A phenylalanine on one of the target's helices lies at one end of the binding site, near a strand that is open to backbone pairing. The target is a class II aldolase/adducin N-terminal domain-containing protein from leotiomyceta, possibly a single domain of it, and the design is a 63-residue minibinder.

Target sequence: MSRPANAAGFQIHGVLHKLYPHVNAACHTHSKYGKAWSTFAKPLDMINQDVTMFHNEAQAVYPEFGGVVLEEEESHRLGNSLGPNGKLLILRNHGLLTVGQTVDEAAYLFTLAEKSCEIQLQVDAAAAGGLEKKIIEPDAAAYTFKMTSDPEALYHEFQPDYEAELELSNGGFLR

Starting design: MRLDVRAYLEDGKLVITIDGREAAVLDAEDQDIEITIPDPENGEVNVVTLEDGEVTVDIYPLQ

Predicted structure:
Amino acid sequence: MSRPANAAGFQIHGVLHKLYPHVNAACHTHSKYGKAWSTFAKPLDMINQDVTMFHNEAQAVYPEFGGVVLEEEESHRLGNSLGPNGKLLILRNHGLLTVGQTVDEAAYLFTLAEKSCEIQLQVDAAAAGGLEKKIIEPDAAAYTFKMTSDPEALYHEFQPDYEAELELSNGGFLR
Amino acid sequence: MRLDVRAYLEDGKLVITIDGREAAVLDAEDQDIEITIPDPENGEVNVVTLEDGEVTVDIYPLQ
């Protein structure tokens, strides 16, 4: 059974691209673990290196659920909740929305977010049974996020000899 | 020139191509997925939908 484009998928993208011109793809899903995690209206914890991709402003929670008929206005609220640096929006009681500059990025972020939701749920279940969660400290999570989510930052921070390899390198001290 | 967005299932994966080039590959097993890919130069948005094991690509006006 095919359904017409869901207003959430169609309307959200129009609004997102207008608000954030760098967003060129969106992946919206009613995936098993994303849907399950969305019922808590909480961001993902920084429990491993992979999930740090969603550190701080990279993830957000849309805390409303109403099945609203005014789709354009809800799309603006969703866009504002995501924010200019957002990559993942957790839609309370609904699912996940990921965005990217390319369709490959949006799809990758969804796969990562879904797996992160599964792991989060398993970790929280174990914690309810008495095991202690160790959350990655904010400074470490921020650093990991910077080094894994922004290739230009990585190239600028850790390629001191890139320009030197071109023609100006005279055997300087390697870092 | 209008983006040529196509999608299909292969070996449990959703494969999306744009202008004949692989643009994304996702795990398709037991998932419902909707991916939007705007074509602003043509005032359109492509919507790839995977639902109940069926893949469709629909084109809508970009609002």

All structures and changes in binding described here come from computation on predicted interfaces, and none is measured.

At the start, the binder's fourth strand pairs with the target's strand, binder E34 with target H28 and binder T36 with target A26. The binder's third strand lies against the target helix bearing V103, D104, A107 and F110, while binder V45, Y60 and Q63 gather around target F10. Every edit is made to the binder, on the running best.

Round 1 introduces L26M, D32E and T36V, and the model suggests that they leave affinity about where it was. Methionine covers target A107 and F110 as leucine did. On the fourth strand, binder E32 forms backbone and side-chain hydrogen bonds with target H30, which aspartate only grazed. Binder V36 keeps its backbone pairing but, lacking a hydroxyl, loses the hydrogen bond to target H13, along with contact with G9. Gain and loss may cancel, and the starting design stays.

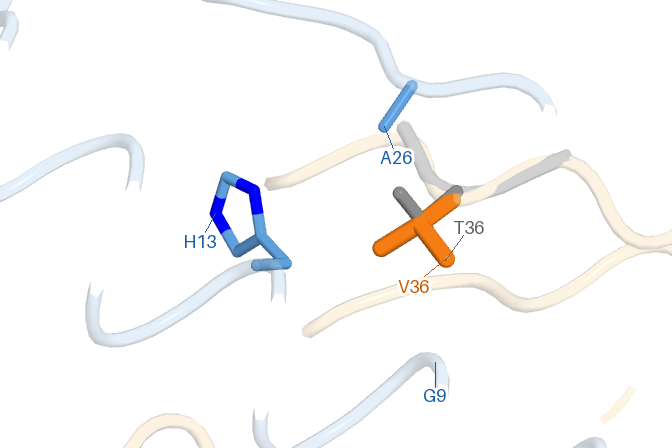
T36V near target G9, H13 and A26, with the old side chain gray, the new one orange and the target's residues blue. The close-ups each come from a single predicted structure, whose polar contacts are dashed; the description keeps to bonds found in a majority of the models.

In round 2, carrying I37P, E51K and E54R, the binder is predicted to be severely impaired, and the model cannot place it reliably. Binder I37 had rested against target V103, whereas E51 and E54, on the fifth and sixth strands, had no lasting contact. Proline lacks an amide hydrogen and could distort the pairing strand, although the two charge reversals may also contribute. The edits are dropped.

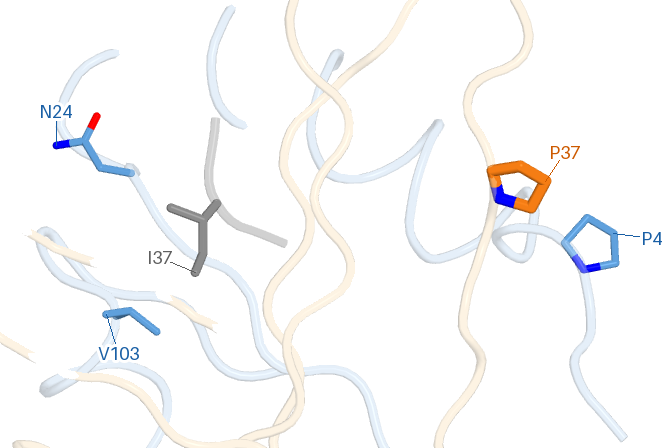
I37P, with the variant laid onto the earlier design's pose, near target P4, N24 and V103.

Swapping in P38L in round 3 is expected to make a far stronger binder. Proline at this end of the fourth strand lay against target H13 and N24. Leucine lies against H17 and N24 and adds a backbone hydrogen bond with N24. Since proline cannot donate such a bond, the likely explanation is that leucine lets the strand pairing run further. This variant becomes the running best.

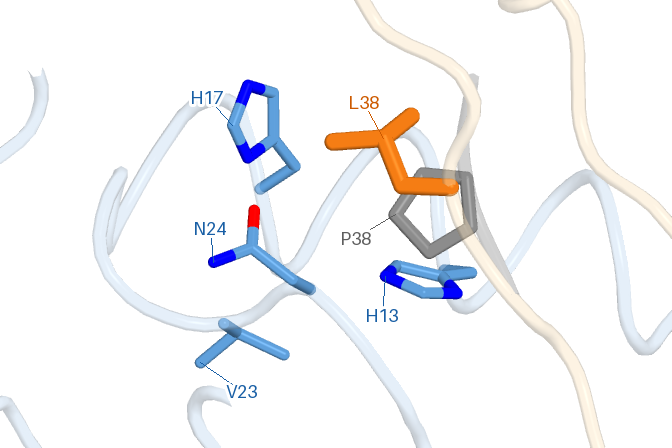
P38L, with the old binder laid onto the new pose, near target H13, H17, V23 and N24.

Round 4 combines T36V with Y60K, and the model suggests lower affinity than before. Valine again gives up the hydrogen bond to target H13. Lysine on the sixth strand still meets target F10, though without an aromatic ring. New contacts from binder E34 to target G9 and from binder Q63 to target K18 evidently do not compensate. Either edit could be responsible, and neither is kept.

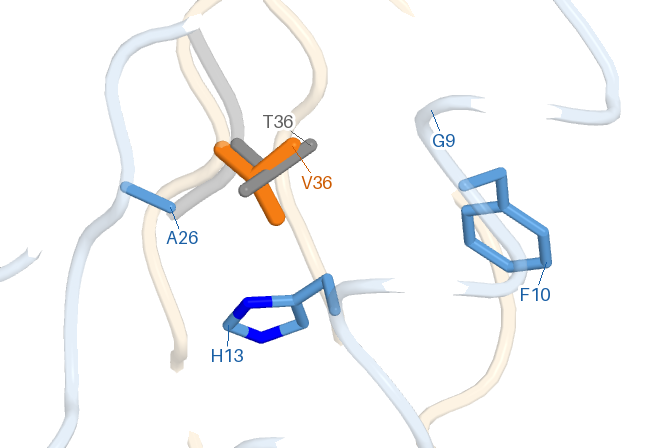
T36V near target G9, F10, H13 and A26.

With A24E and I37N in round 5, the binder is greatly impaired in predicted binding. Binder A24, on the third strand, and I37 both lay against target V103. The glutamate shifts to target A107 and brings its negative charge close to D104. The asparagine stays beside V103 and hydrogen-bonds to the backbone of target N24. Despite added contacts, including a salt bridge from binder R21 to target D104, charge repulsion and polar groups on a nonpolar patch probably cost more. The running best stands.

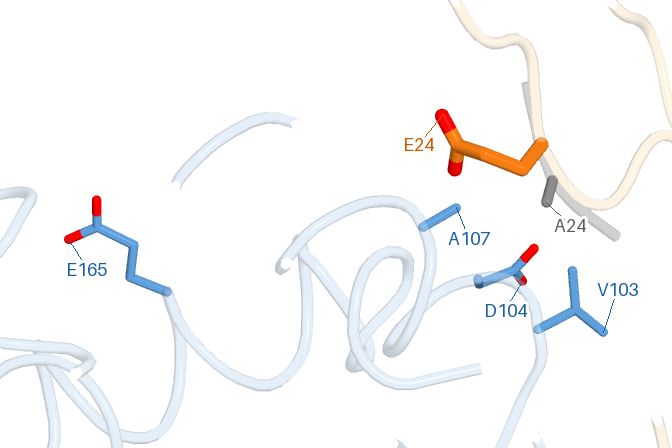
A24E near target V103, D104, A107 and E165.

Swapping in R21L, E34D and Q63A in round 6 is predicted to give a weaker binder. Binder position 21, on the third strand, has no stable contact either way, and D34 retains the backbone pairing with target H28. The terminal residue merely trades a faint contact with target F10 for one with K18. These contacts do not explain the decline, and the edits are discarded.

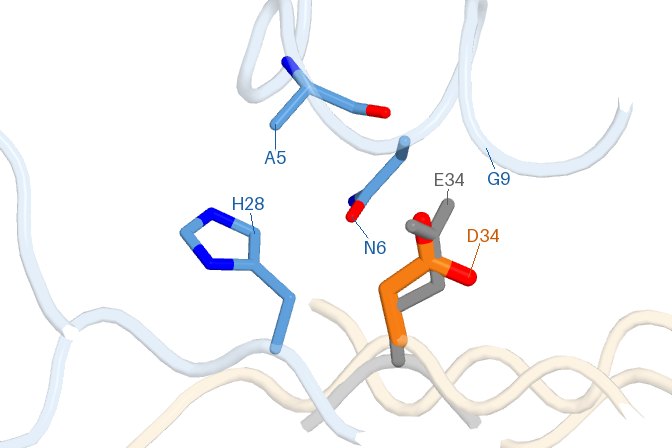
E34D near target A5, N6, G9 and H28.

Round 7 tests D27P, and the model suggests that affinity is essentially unchanged. The aspartate, on the binder's third strand, had no lasting contact with the target, and proline only brushes target T111. So light a touch seems to add little, and the edit is not adopted.

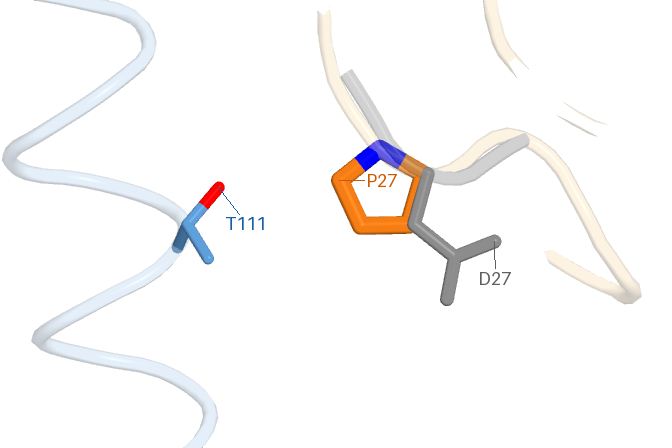
D27P near target T111.

Carrying D32E, P40E and Y60E in round 8, the binder is improved in modelled binding. As in round 1, binder E32 hydrogen-bonds to target H30 through both backbone and side chain. Binder E40, in a loop where proline made no stable contact, hydrogen-bonds to target H17. Binder E60 remains against target F10, and E34 gains a bond to the backbone of target G9. Glutamate's reach and its ability to accept hydrogen bonds plausibly suit the two histidines, but no edit can be credited alone. All three are carried forward.

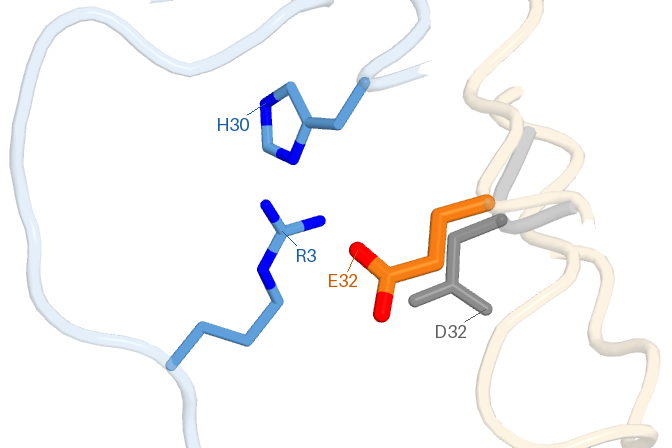
D32E near target R3 and H30.

Swapping in I16E and A24L in round 9 is expected to leave a much weaker binder. Binder position 16, on the second strand, only skims target V103 with either side chain. Leucine at binder position 24 moves from V103 to A107, and binder L26 loses its own contact with A107. With round 5, this suggests that position 24 has little room beyond alanine, although a charge at position 16 could also disturb the binder's fold. Both edits are dropped.

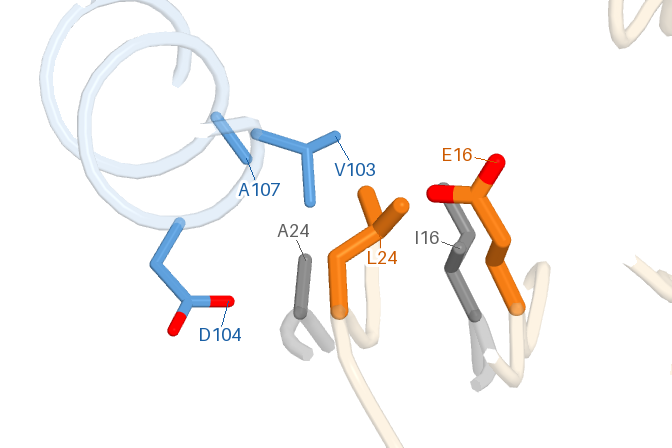
A24L and I16E near target V103, D104 and A107.

In round 10, the model suggests that R21E leaves affinity roughly as it was. Neither side chain engages the target consistently, which fits the indifference to charge reversal. Elsewhere, binder Q31 settles against target F110 and binder E34 loses its bond to target G9. The running best is retained.

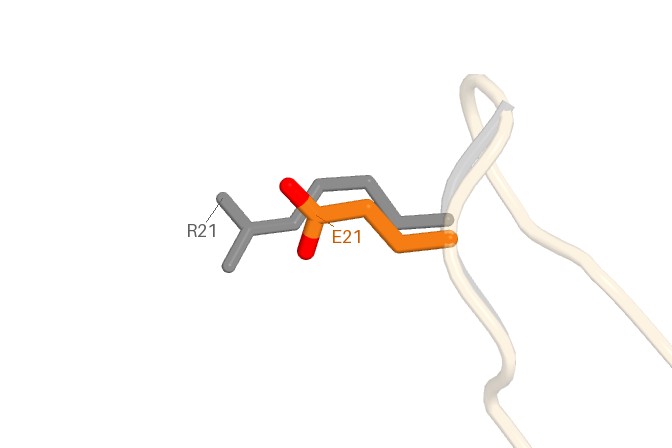
R21E, with no target residue close enough to be drawn.

Round 11 applies D27P to the current running best, and predicted binding is about the same. Proline once more makes only a glancing contact with target T111 where aspartate had no stable one. It appears tolerated without being useful by itself, and is not kept.

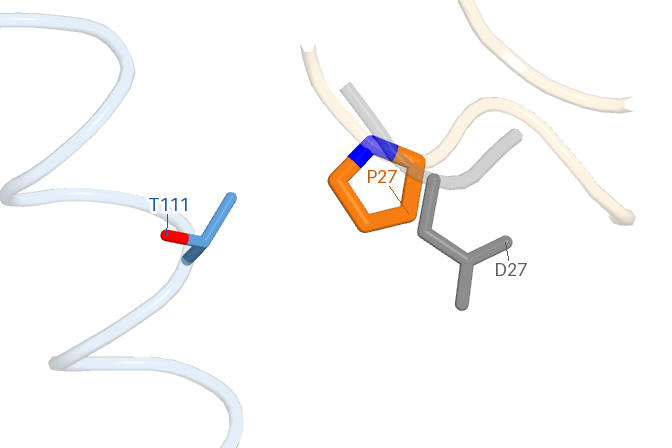
D27P beside target T111.

Swapping in D27P together with Q31I in round 12 is predicted to give a stronger binder. Glutamine, in the loop before the fourth strand, only grazed target S31 and F110, whereas isoleucine fits against T29, S31 and F110. Binder P27 now rests on target T111, and binder E32 lies more closely against target H30. Because D27P alone was neutral, the gain probably comes from the branched nonpolar side chain covering the phenylalanine, perhaps helped by the proline. Both edits join the running best.

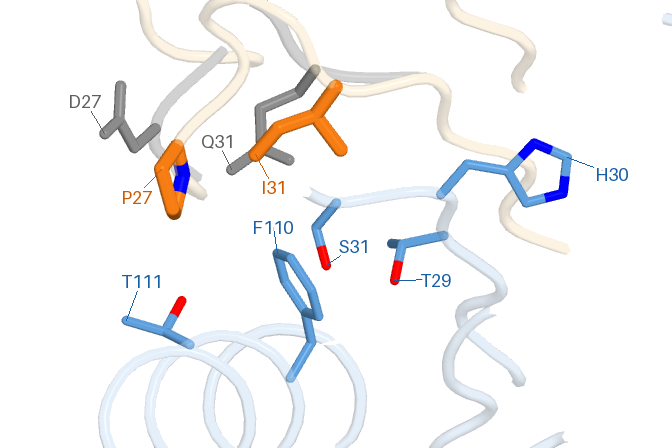
Q31I and D27P near target T29, H30, S31, F110 and T111.

Round 13 brings L26Y, E32K and L62R, and the model suggests far lower affinity. Tyrosine keeps the contacts with target A107 and F110, reaches C27 and hydrogen-bonds to the backbone of A107. Lysine loses the side-chain bond to target H30, and arginine near the binder's C terminus moves onto target H17. Binder I31 loses target T29, and binder E34 its bond to target G9. The bulky ring may push neighbouring contacts apart, though the added positive charges could also matter. None is carried forward.

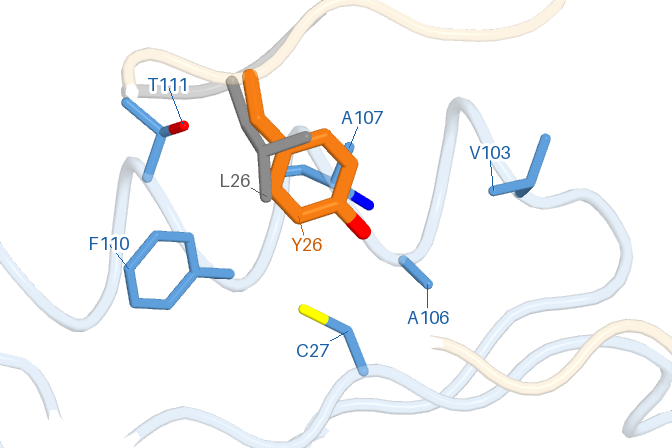
L26Y near target C27, V103, A107, F110 and T111.

Carrying E32F and E34R in round 14, the binder is about unchanged in computed binding. Phenylalanine trades the side-chain bond to target H30 for packing against H28 and H30. Arginine lies against target G9 instead of bonding to it, and loses contact with target M1. Both positions keep their backbone pairing, which may matter more here than side-chain identity. The running best stays.

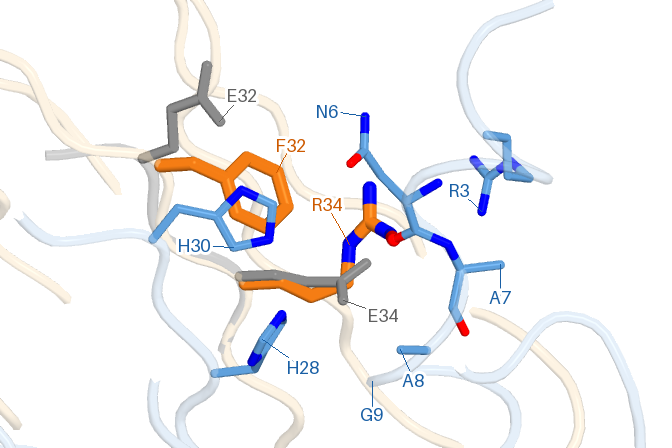
E34R and E32F near target R3, N6, G9, H28 and H30.

Swapping in I31Q and G43N in round 15 is expected to weaken the binder. The restored glutamine loses target T29 and only skims S31 and F110, while binder E32 loosens against target H30. Binder position 43, on the fifth strand, stays out of regular contact. The result supports a role for isoleucine at position 31, although G43N is not tested separately. The edits are rejected.

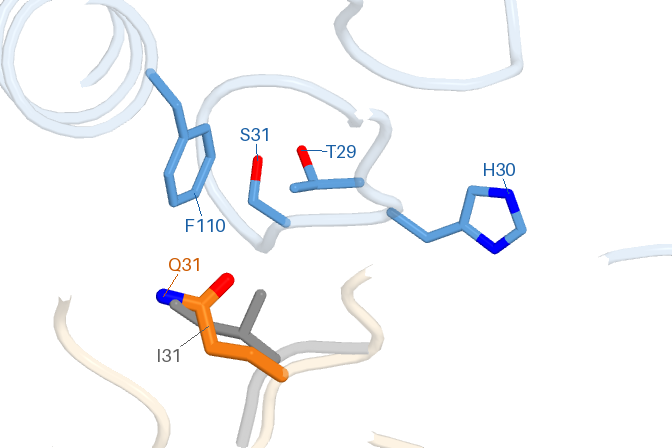
I31Q near target T29, H30, S31 and F110.

In round 16, the model suggests that L26F and I35R lower affinity sharply, and it finds no dependable arrangement for the complex. Binder L26 had covered target A107 and F110, and binder I35 had rested on target C27. A larger ring and a long charged side chain may both fit this nonpolar region poorly, but their effects cannot be separated. Neither is kept.

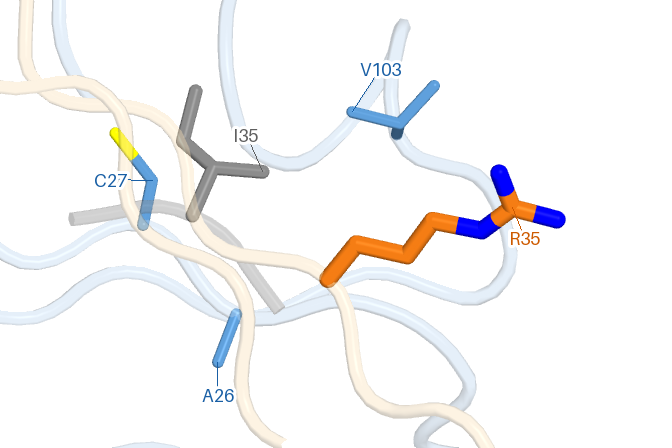
I35R, with the variant laid onto the earlier design's pose, near target A26, C27 and V103.

The overall best is the round 12 design, carrying D27P, Q31I, D32E, P38L, P40E and Y60E. Its interface is modelled with confidence, and it is predicted to bind far better than the start.

Final design: MRLDVRAYLEDGKLVITIDGREAAVLPAEDIEIEITILDEENGEVNVVTLEDGEVTVDIEPLQ

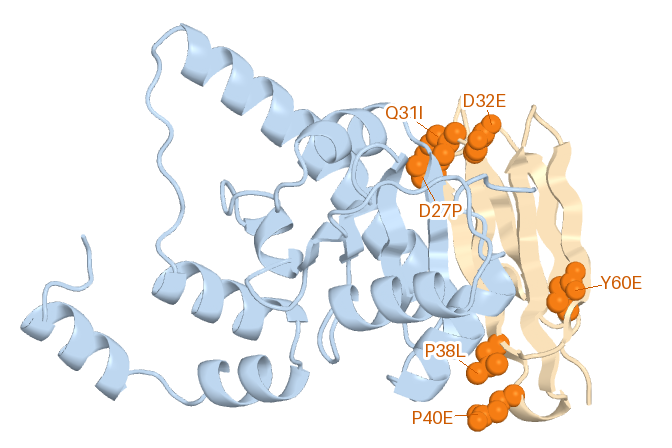
The whole final complex, with the target pale blue, the binder pale orange and side chains that differ from the start as orange spheres.

The predictions favor a binder strand that pairs along the target from N24 to H30, through binder positions 38, 36, 34 and 32. The clearest single gain comes from leucine in place of proline at position 38. Beside this strand, the favored side chains are nonpolar and of moderate size: isoleucine at binder positions 31, 35 and 37 for target F110, C27 and V103, leucine at 26 for target A107 and F110, and a small alanine at 24. Hydrogen-bonding partners appear to suit the target's histidines, with binder T36 at H13, E40 at H17 and E32 at H30, although position 32 also accommodates phenylalanine. Binder V45 and E60 cover target F10.

On evidence from combined edits, the predictions disfavor proline within the pairing strand, an acidic residue beside target D104, larger residues at binder position 24, aromatic rings at 26, and polar or charged replacements for the isoleucines at 31, 35 and 37.